User: The target is a polymerase beta nucleotidyltransferase domain-containing protein from Roseobacteraceae, possibly just one domain of it.

Target sequence: MTRFEVLLEQRRQLHLKAAMAAWQTIHAQLASKGIEHELFGSLAKGDFREHSDIDLMILGKLTWEERAMVRRIAEDTASNAQVALDLFFAEDFNEKKILALLEH

Starting antibody Fv: VH: EVQLVESGGGLVQPGGSLRLSCAASGLILGFFSMSWVRQAPGKGLEWVSVFGVVGKKDNADSVKGRFTISRDNSKNTLYLQMNSLRAEDTAVYYCARQRYRGNFTVWGQGTTVTVSS VL: DIQMTQSPSSLSASVGDRVTITCRASQSIDDYLNWYQQKPGKAPKLLIYAADELASGVPSRFSGSGSGTDFTLTISSLQPEDFAIYYCQEGTGSSYRTTFGPGTKVDIK

Co-folded model of the target and the binder:
């Protein structure tokens, strides 16, 4: 492994650590409020890369207040960690689309 | 690579106890719904117990009151405490990641529990 | 709770045959029905979800159909690696509870 490849791998590991910490924070806050959710995409599969997003599906029906709270928690946490976030609310999609997104 | 590895199976007398473990690598168990599914020799699959992503637990009626699912996030390990074991609990026990609408997308290799005198 | 049945319990078929397996739920489960394949000594593998959606990496010879209470798994041209036991499974409701069918064994004729 070249010196460049070593440095690149170190940066990837730092970004993964930041993403995992952000995810743990989001998860803990959503879980404490009983908000069902499901992680998917590269982080869920264990192949997270430097420019990968956190992919998060929020399940169930939510009030407007709950949706606003979820957005604030997830987006602020991801922004503070400098990690990209794709946030989805299952109630906005039909079942086929939900399942297609979550297959990975 | 994502792997689930069950352990803790063995031979036990009726009325006895065992604790099964499911160690995960390549994923953090606490972020997903996780289930135990068992299969008696020559029989079909039977869902046993679930630890939901937000901490909700449930058991199949056949094991309710006898089995307790739990999770240790610091060890990234799921557990099934089995008490008051009966001959009909003899099976291969799998742990599996449960996705939306019950999809079991990742399975372990299973651990064998034999309840016999 | 929902009871699942499968038909037939076993069948024998030759490579190249079209195989059809049915699954019946005791009450409507809409399209929340999954199919799994299990080979001896191995864990099950997801084939079909949402009654008719092919899981990633599953060959196109597998297909699912149905809704409500009656569901079908079809293998259009049976291959040697398809000899296995097939299970249906319902995934209804907001709970994580689920029920598997009793299985259908597909053997070499």
């Amino acid at each position: 492994m070249t010196r460049f490849e070593v440095l690149l791998e170190q940066r990837r590991q730092l970004h993964l650590k930041a993403a995992m910490a952000a995810w743990q924070t989001i998860h803990a806050q959503l879980a404490s409020k009983g908000i069902e959710h499901e992680l998917f995409g590269s982080l869920a599969k264990g192949d997270f890369r430097e420019h990968s997003d956190i992919d998060l599906m929020i399940l169930g029906k939510l009030t407007w207040e709950e949706r606003a709270m979820v957005r604030r928690i997830a987006e602020d946490t991801a922004s503070n960690a400098q990690v990209a976030l794709d946030l989805f609310f299952a109630e906005d999609f039909n079942e086929k689309k939900i399942l297609a997104l979550l297959e990975h | 690579e994502v792997q689930l590895v069950e352990s803790g199976g063995g031979l036990v007398q009726p009325g006895g106890s065992l604790r099964l473990s499911c160690a995960a690598s390549g994923l953090i168990l606490g972020f997903f719904s996780m289930s135990w599914v068992r299969q008696a020799p020559g029989k079909g699959l039977e869902w046993v117990s679930v630890f939901g992503v937000v901490g909700k637990k449930d058991n199949a009626d056949s094991v309710k009151g006898r089995f307790t699912i739990s999770r240790d996030n610091s060890k990234n390990t799921l557990y099934l405490q089995m008490n008051s074991l009966r001959a009909e609990d003899t099976a291969v026990y799998y742990c599996a990641r449960q996705r939306y609408r019950g999809n079991f997308t990742v399975w372990g290799q299973g651990t064998t529990v034999t309840v016999s005198s | 709770d929902i009871q699942m049945t499968q038909s037939p319990s076993s069948l024998s078929a030759s490579v190249g045959d079209r195989v059809t397996i049915t699954c019946r739920a005791s009450q409507s489960i809409d399209d929340y029905l999954n199919w799994y394949q299990q080979k001896p000594g191995k864990a099950p593998k997801l084939l079909i979800y949402a009654a008719d959606e092919l899981a990633s990496g599953v060959p196109s010879r597998f297909s699912g159909s149905g809704s409500g209470t009656d569901f079908t798994l079809t293998i259009s041209s049976l291959q040697p690696e398809d000899f296995a036991i097939y299970y249906c499974q319902e995934g209804t409701g907001s709970s994580y509870r689920t029920t598997f069918g009793p299985g259908t064994k597909v053997d070499i004729k």

How does this design sit?

Advisor: All structures and binding changes here are computed predictions, not measurements. Numbering runs sequentially along each chain.

Heavy Ile28 and Phe31 rest on the target helix carrying Met20. Heavy Arg99 pairs with the target's strand residue Glu38, while heavy Tyr100 lies among target Leu59, Ile98, Leu99 and Leu102. The light chain mostly meets the helical stretch from target Glu95 to Glu103.

User: Trial 1 introduces light p.Asp31Phe in CDR-L1, where the aspartate has no stable contact. What happens to binding?

Advisor: Predicted binding increases, and this becomes the baseline. The ring lies against target Glu95 and Lys96, probably covering their hydrocarbon stems while removing a negative charge near Glu95.

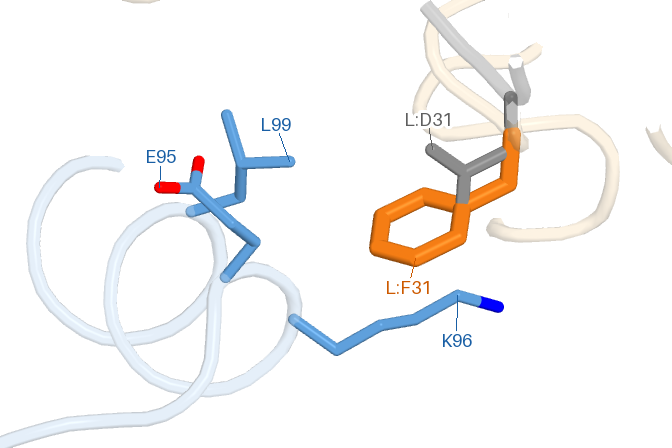
Light p.Asp31Phe by target Glu95, Lys96 and Leu99, with old side chains gray, new ones orange and target residues blue in the close-ups. Dashes in these pictures mark polar contacts in a single prediction; the text counts only contacts that most of the models share.

User: Trial 2 combines heavy p.Tyr100Lys and light p.Tyr96His. Besides its hydrophobic contacts in CDR-H3, Tyr100 hydrogen-bonds to target Glu95; light Tyr96 bonds to target Glu36. What is the net effect?

Advisor: A predicted net loss, so the baseline stands. Lysine keeps the hydrophobic neighbours and forms a salt bridge with Glu95, but may fill the space less well than a ring. Histidine loses the Glu36 bond, so either could be responsible.

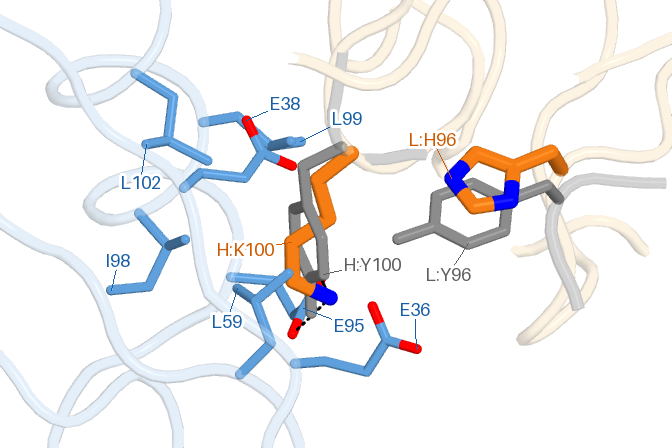
Heavy p.Tyr100Lys and light p.Tyr96His with target Glu36, Glu38, Glu95 and nearby hydrophobic residues.

User: Trial 3 pairs heavy p.Phe32Leu with light p.Asp52Asn. The CDR-H1 phenylalanine touches target Ala44, and the CDR-L2 aspartate now forms a salt bridge with target Lys96. Is this a gain-of-binding variant?

Advisor: No, it loses heavily in the prediction and is dropped. Leucine no longer holds Ala44, and asparagine keeps just a hydrogen bond to Lys96. Bonds from heavy Arg99 to target Leu39 and light Tyr96 to target Glu36 also vanish, suggesting a wider disturbance.

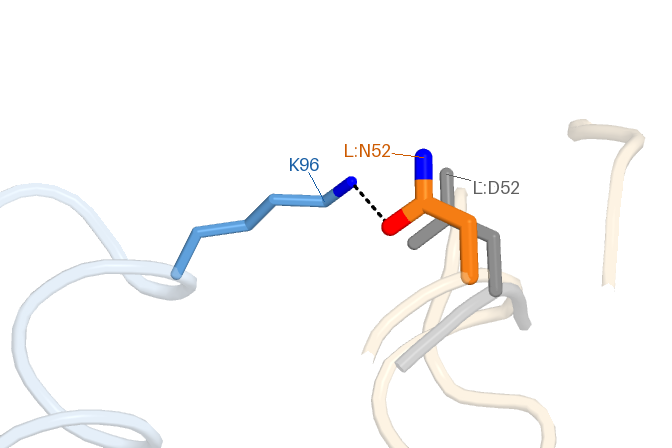
Light p.Asp52Asn beside target Lys96.

User: Trial 4 is light p.Tyr32His. This CDR-L1 tyrosine leans on target Glu95 and hydrogen-bonds to it. How does binding respond?

Advisor: Predicted binding stays put, as does the baseline. Histidine keeps the packing without the hydrogen bond, which therefore seems dispensable.

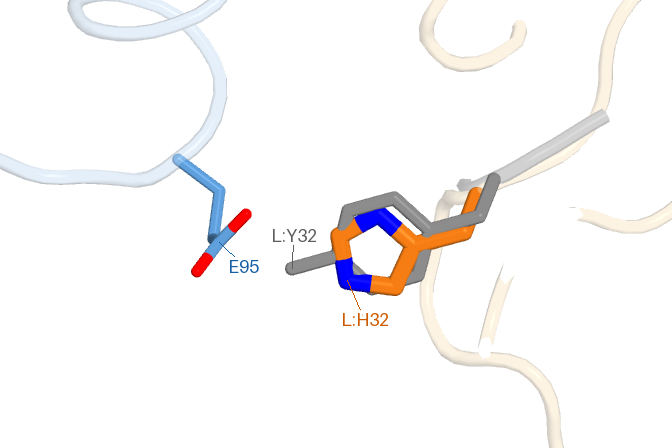
Light p.Tyr32His beside target Glu95.

User: Trial 5 makes heavy p.Phe31Trp and p.Val54Thr. Phe31 sits against target Met20, Trp23 and Leu39; Val54, in CDR-H2, against target Ala31 and Glu36. What is the net result?

Advisor: A predicted net gain, and both enter the baseline. Tryptophan keeps those neighbours, reaches target Leu43 and hydrogen-bonds to Gln24. Threonine adds target Gly34 and a hydrogen bond to Glu36. Heavy Ile28 leaves Met20, while heavy Gly30 gains a backbone bond to target His27. Both substitutions plausibly help by adding a polar group while preserving packing, but their shares are unknown.

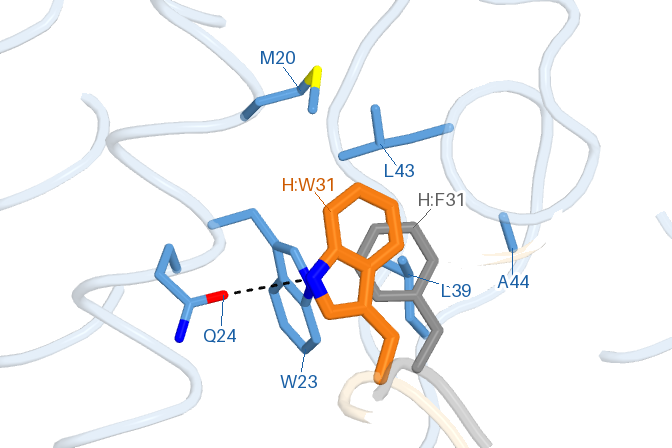
Heavy p.Phe31Trp among target Met20, Trp23, Gln24, Leu39, Leu43 and Ala44.

User: Trial 6 is light p.Glu53Leu in CDR-L2, where the glutamate now only grazes target Lys96. Does it gain binding?

Advisor: No, predicted binding is neutral, and it is not kept. Leucine rests against Lys96, and light Tyr49 picks up target Ala100. Apparently this position accepts either charge or hydrophobic contact.

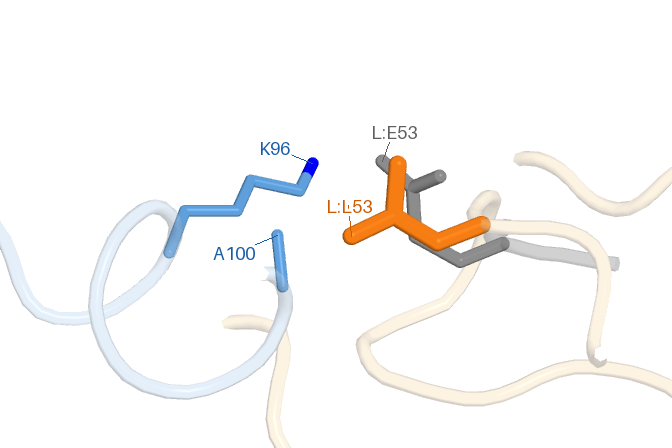
Light p.Glu53Leu near target Lys96 and Ala100.

User: Trial 7 brings light p.Tyr32His to the current baseline, where tyrosine still touches and bonds to target Glu95. What happens?

Advisor: Predicted binding holds level, and tyrosine stays. Histidine again retains only the packing, reinforcing the inference that the hydroxyl contributes little.

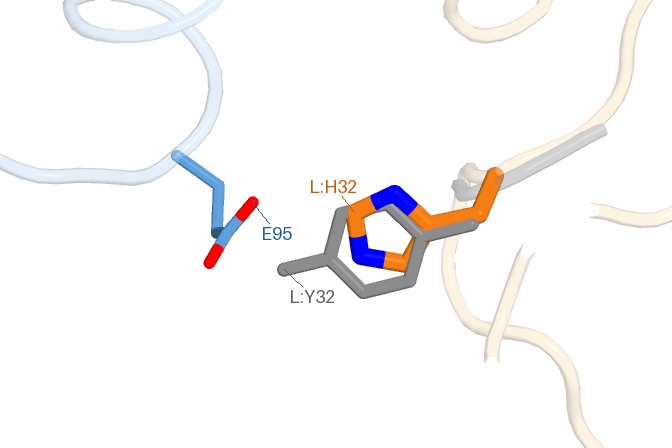
Light p.Tyr32His with target Glu95.

User: Trial 8 combines heavy p.Val53His and light p.Phe31Asn. The CDR-H2 valine touches target His37, and the phenylalanine covers target Glu95 and Lys96. What is the net effect?

Advisor: A large predicted loss, so neither is kept. Histidine adds hydrogen bonds involving target His27 and the His37 backbone, but heavy Thr54 leaves target Gly34. Asparagine hardly reaches Lys96. Lost light-chain packing, crowding in CDR-H2, or both may outweigh the new bonds.

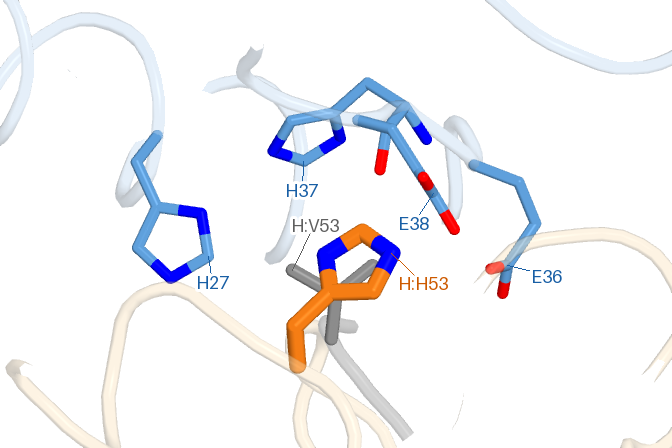
Heavy p.Val53His near target His27, Glu36, His37 and Glu38.

User: Trial 9 makes light p.Tyr49Asn and p.Ala50Tyr. Framework Tyr49 lies against target Leu99 and Glu103, while Ala50 in CDR-L2 skims target Lys96 and Leu99. Should this count as a gain?

Advisor: No, it loses predicted binding and is set aside. The new tyrosine meets Leu99, but asparagine makes no lasting contact. Heavy Arg101 also leaves Leu99, and the bridge from light Asp52 to Lys96 breaks. Moving the ring along seemingly fails to replace what is lost.

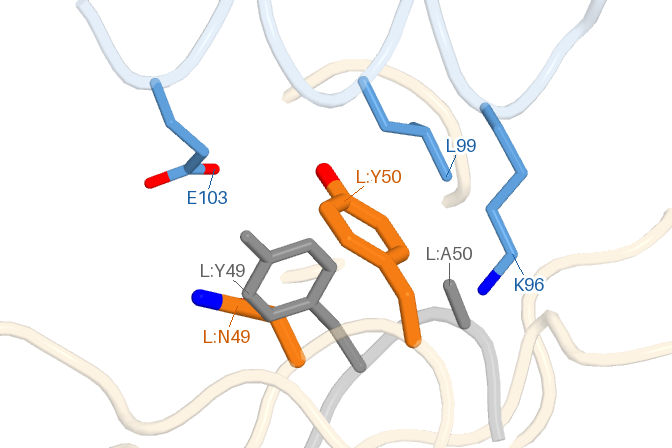
Light p.Tyr49Asn and p.Ala50Tyr by target Lys96, Leu99 and Glu103.

User: Trial 10 introduces light p.Phe31Ile and p.Tyr32Phe. Phe31 touches target Glu95 and Lys96, and Tyr32 touches and bonds to Glu95. What happens to binding?

Advisor: It is predicted to stay about the same, leaving the baseline in place. Isoleucine holds Lys96 and phenylalanine holds Glu95, so nonpolar cover shared between them appears sufficient.

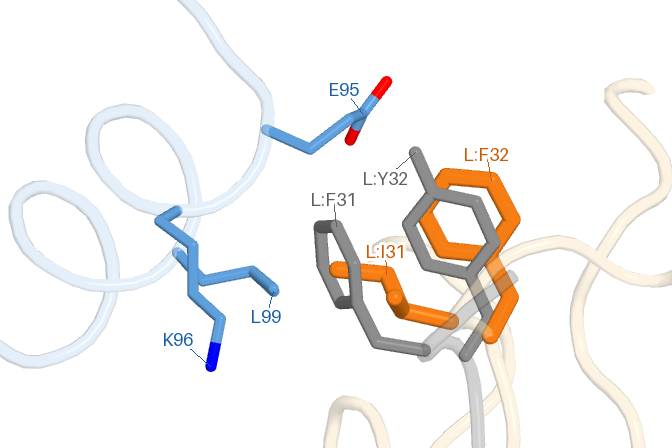
Light p.Phe31Ile and p.Tyr32Phe by target Glu95, Lys96 and Leu99.

User: Trial 11 pairs light p.Phe31Leu with p.Asp52Ser, replacing the ring over target Glu95 and Lys96 and the aspartate bridging to Lys96. What is the net change?

Advisor: No net effect is predicted, and neither is carried forward. Leucine stays against Lys96, while serine only brushes it. That salt bridge looks optional, which shifts suspicion for trial 3 toward heavy p.Phe32Leu.

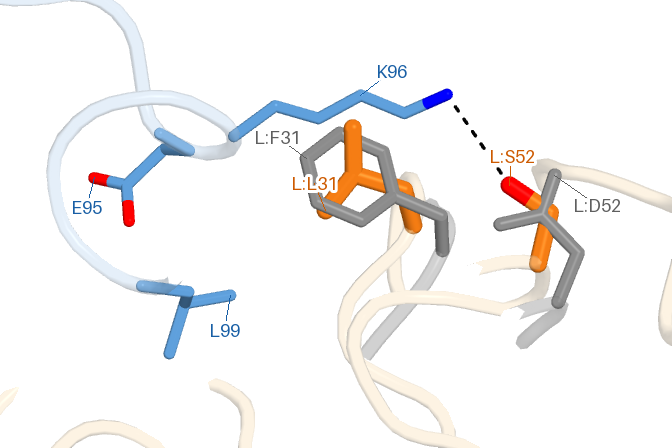
Light p.Phe31Leu and p.Asp52Ser near target Glu95, Lys96 and Leu99.

User: Trial 12 combines heavy p.Phe32Leu and light p.Phe31Trp. The heavy ring touches target Ala44, the light ring target Glu95 and Lys96. Does this variant gain binding?

Advisor: No, predicted binding falls sharply, and the baseline stands. Tryptophan preserves the light-chain contacts, whereas leucine again loses Ala44. Heavy p.Phe32Leu is the likelier cause, being shared with trial 3, though neither trial isolates it. The ring may also support its loop.

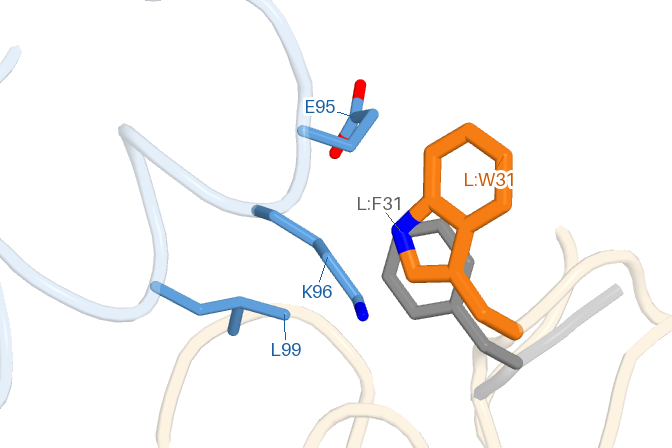
Light p.Phe31Trp by target Glu95, Lys96 and Leu99.

User: Trial 13 introduces heavy p.Gly30Asp and p.Thr105Asp. The CDR-H1 glycine bonds through its backbone to target His27; the CDR-H3 threonine has no persistent target contact. How does binding change?

Advisor: Predicted binding increases, and both join the baseline. Asp30 keeps the backbone bond and adds side-chain hydrogen bonds to target Gln24 and His27, a plausible source of the gain. Asp105 stays off the target, but could act indirectly: heavy Arg97 now bonds to the target's Ala44 backbone, heavy Arg99 switches from the Leu102 backbone to that of Leu39, and light Tyr49 bonds to target Glu103.

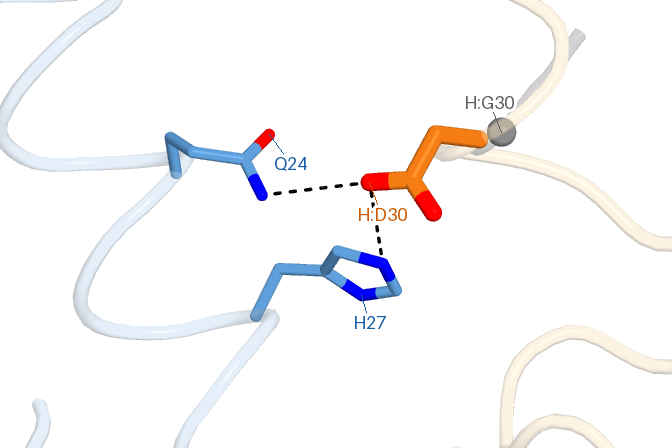
Heavy p.Gly30Asp beside target Gln24 and His27.

User: Trial 14 makes heavy p.Trp31His and p.Val53Tyr. Trp31 touches target Met20, Trp23, Leu39 and Leu43 and bonds to Gln24, while Val53 touches target His37. What is the net effect?

Advisor: A large predicted loss, so both are discarded. Histidine bonds to Trp23 and Gln24 but gives up Met20, Leu39 and Leu43. Tyrosine spreads across target His27, Glu36 and His37, while heavy Asp30 loses a bond to His27 and heavy Thr54 leaves target Ala31 and Gly34. Lost hydrophobic contact could explain it, as could crowding at heavy 53, echoing trial 8.

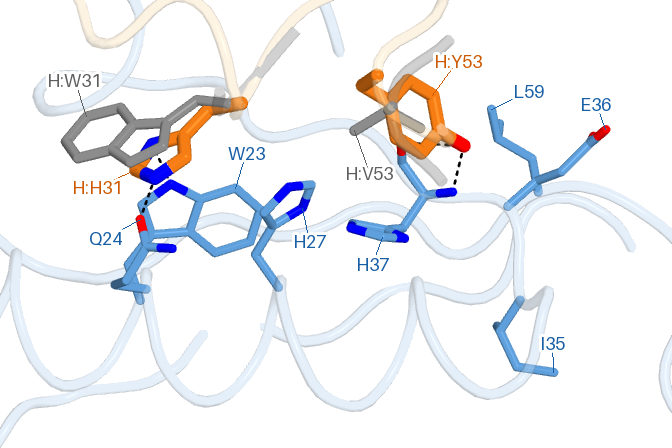
Heavy p.Trp31His and p.Val53Tyr around target Trp23, Gln24, His27, Glu36 and His37.

User: Trial 15 pairs light p.Tyr49Arg with p.Asp52Val. Tyr49 touches target Leu99 and bonds to Glu103, and Asp52 bridges to target Lys96. Is this a gain?

Advisor: No, predicted binding is neutral, and the baseline is unchanged. Arginine forms a salt bridge with Glu103, light Ala50 settles against Leu99, and valine loses Lys96. Unlike the short asparagine, arginine reaches the helix, which may explain why it is tolerated.

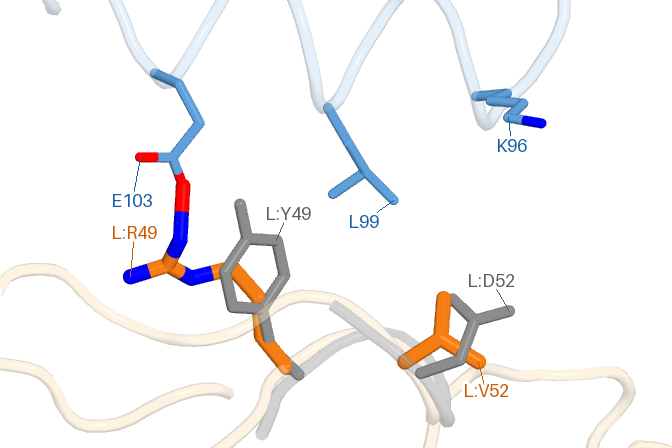
Light p.Tyr49Arg and p.Asp52Val near target Lys96, Leu99 and Glu103.

User: Trial 16 introduces heavy p.Arg99Asn and light p.Tyr32His. The CDR-H3 arginine bridges to target Glu38 and bonds to the Leu39 backbone; the tyrosine touches and bonds to target Glu95. What happens to binding?

Advisor: Predicted binding decreases, and neither is kept. Asparagine scarcely reaches Glu38, and heavy Arg97 loses its bond to target Ala44. Histidine still touches Glu95 and is neutral alone on earlier baselines, so losing the arginine's reach and charge is the probable cause.

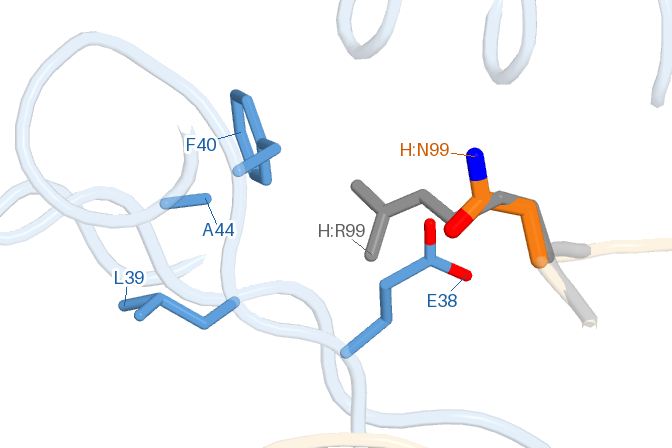
Heavy p.Arg99Asn near target Glu38, Leu39, Phe40 and Ala44.

User: Which design is best overall?

Advisor: The trial 13 baseline, predicted to bind far better than the start, with a confidently modelled interface. It carries light p.Asp31Phe and heavy p.Gly30Asp, p.Phe31Trp, p.Val54Thr and p.Thr105Asp.

Its sequence is: VH: EVQLVESGGGLVQPGGSLRLSCAASGLILDWFSMSWVRQAPGKGLEWVSVFGVTGKKDNADSVKGRFTISRDNSKNTLYLQMNSLRAEDTAVYYCARQRYRGNFDVWGQGTTVTVSS VL: DIQMTQSPSSLSASVGDRVTITCRASQSIDFYLNWYQQKPGKAPKLLIYAADELASGVPSRFSGSGSGTDFTLTISSLQPEDFAIYYCQEGTGSSYRTTFGPGTKVDIK

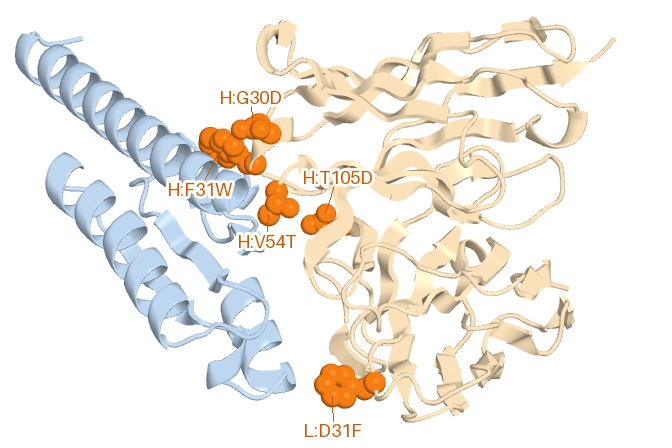
The whole final complex, with the target pale blue, the binder pale orange and side chains that differ from the start as orange spheres.

User: What does this target want from a binder?

Advisor: The predictions favor large aromatics on its hydrophobic patches: tryptophan at heavy 31 against target Met20, Trp23, Leu39 and Leu43, phenylalanine at heavy 32 by Leu39 and Ala44, and tyrosine at heavy 100 among Leu59, Ile98, Leu99 and Leu102. Around these, they favor arginine at heavy 99 for target Glu38, aspartate at heavy 30 for Gln24 and His27, and a compact valine and threonine at heavy 53 and 54. Most of these preferences are inferred from paired substitutions.

On the light chain, they favor a hydrophobic residue at 31 by target Lys96, a ring at 32 by Glu95, and a side chain at 49 long enough to reach Glu103. The acids at light 52 and 53 appear replaceable. The predictions argue against shrinking the heavy-chain aromatics or Arg99, putting a ring at heavy 53, or giving up hydrophobic packing for extra polar bonds.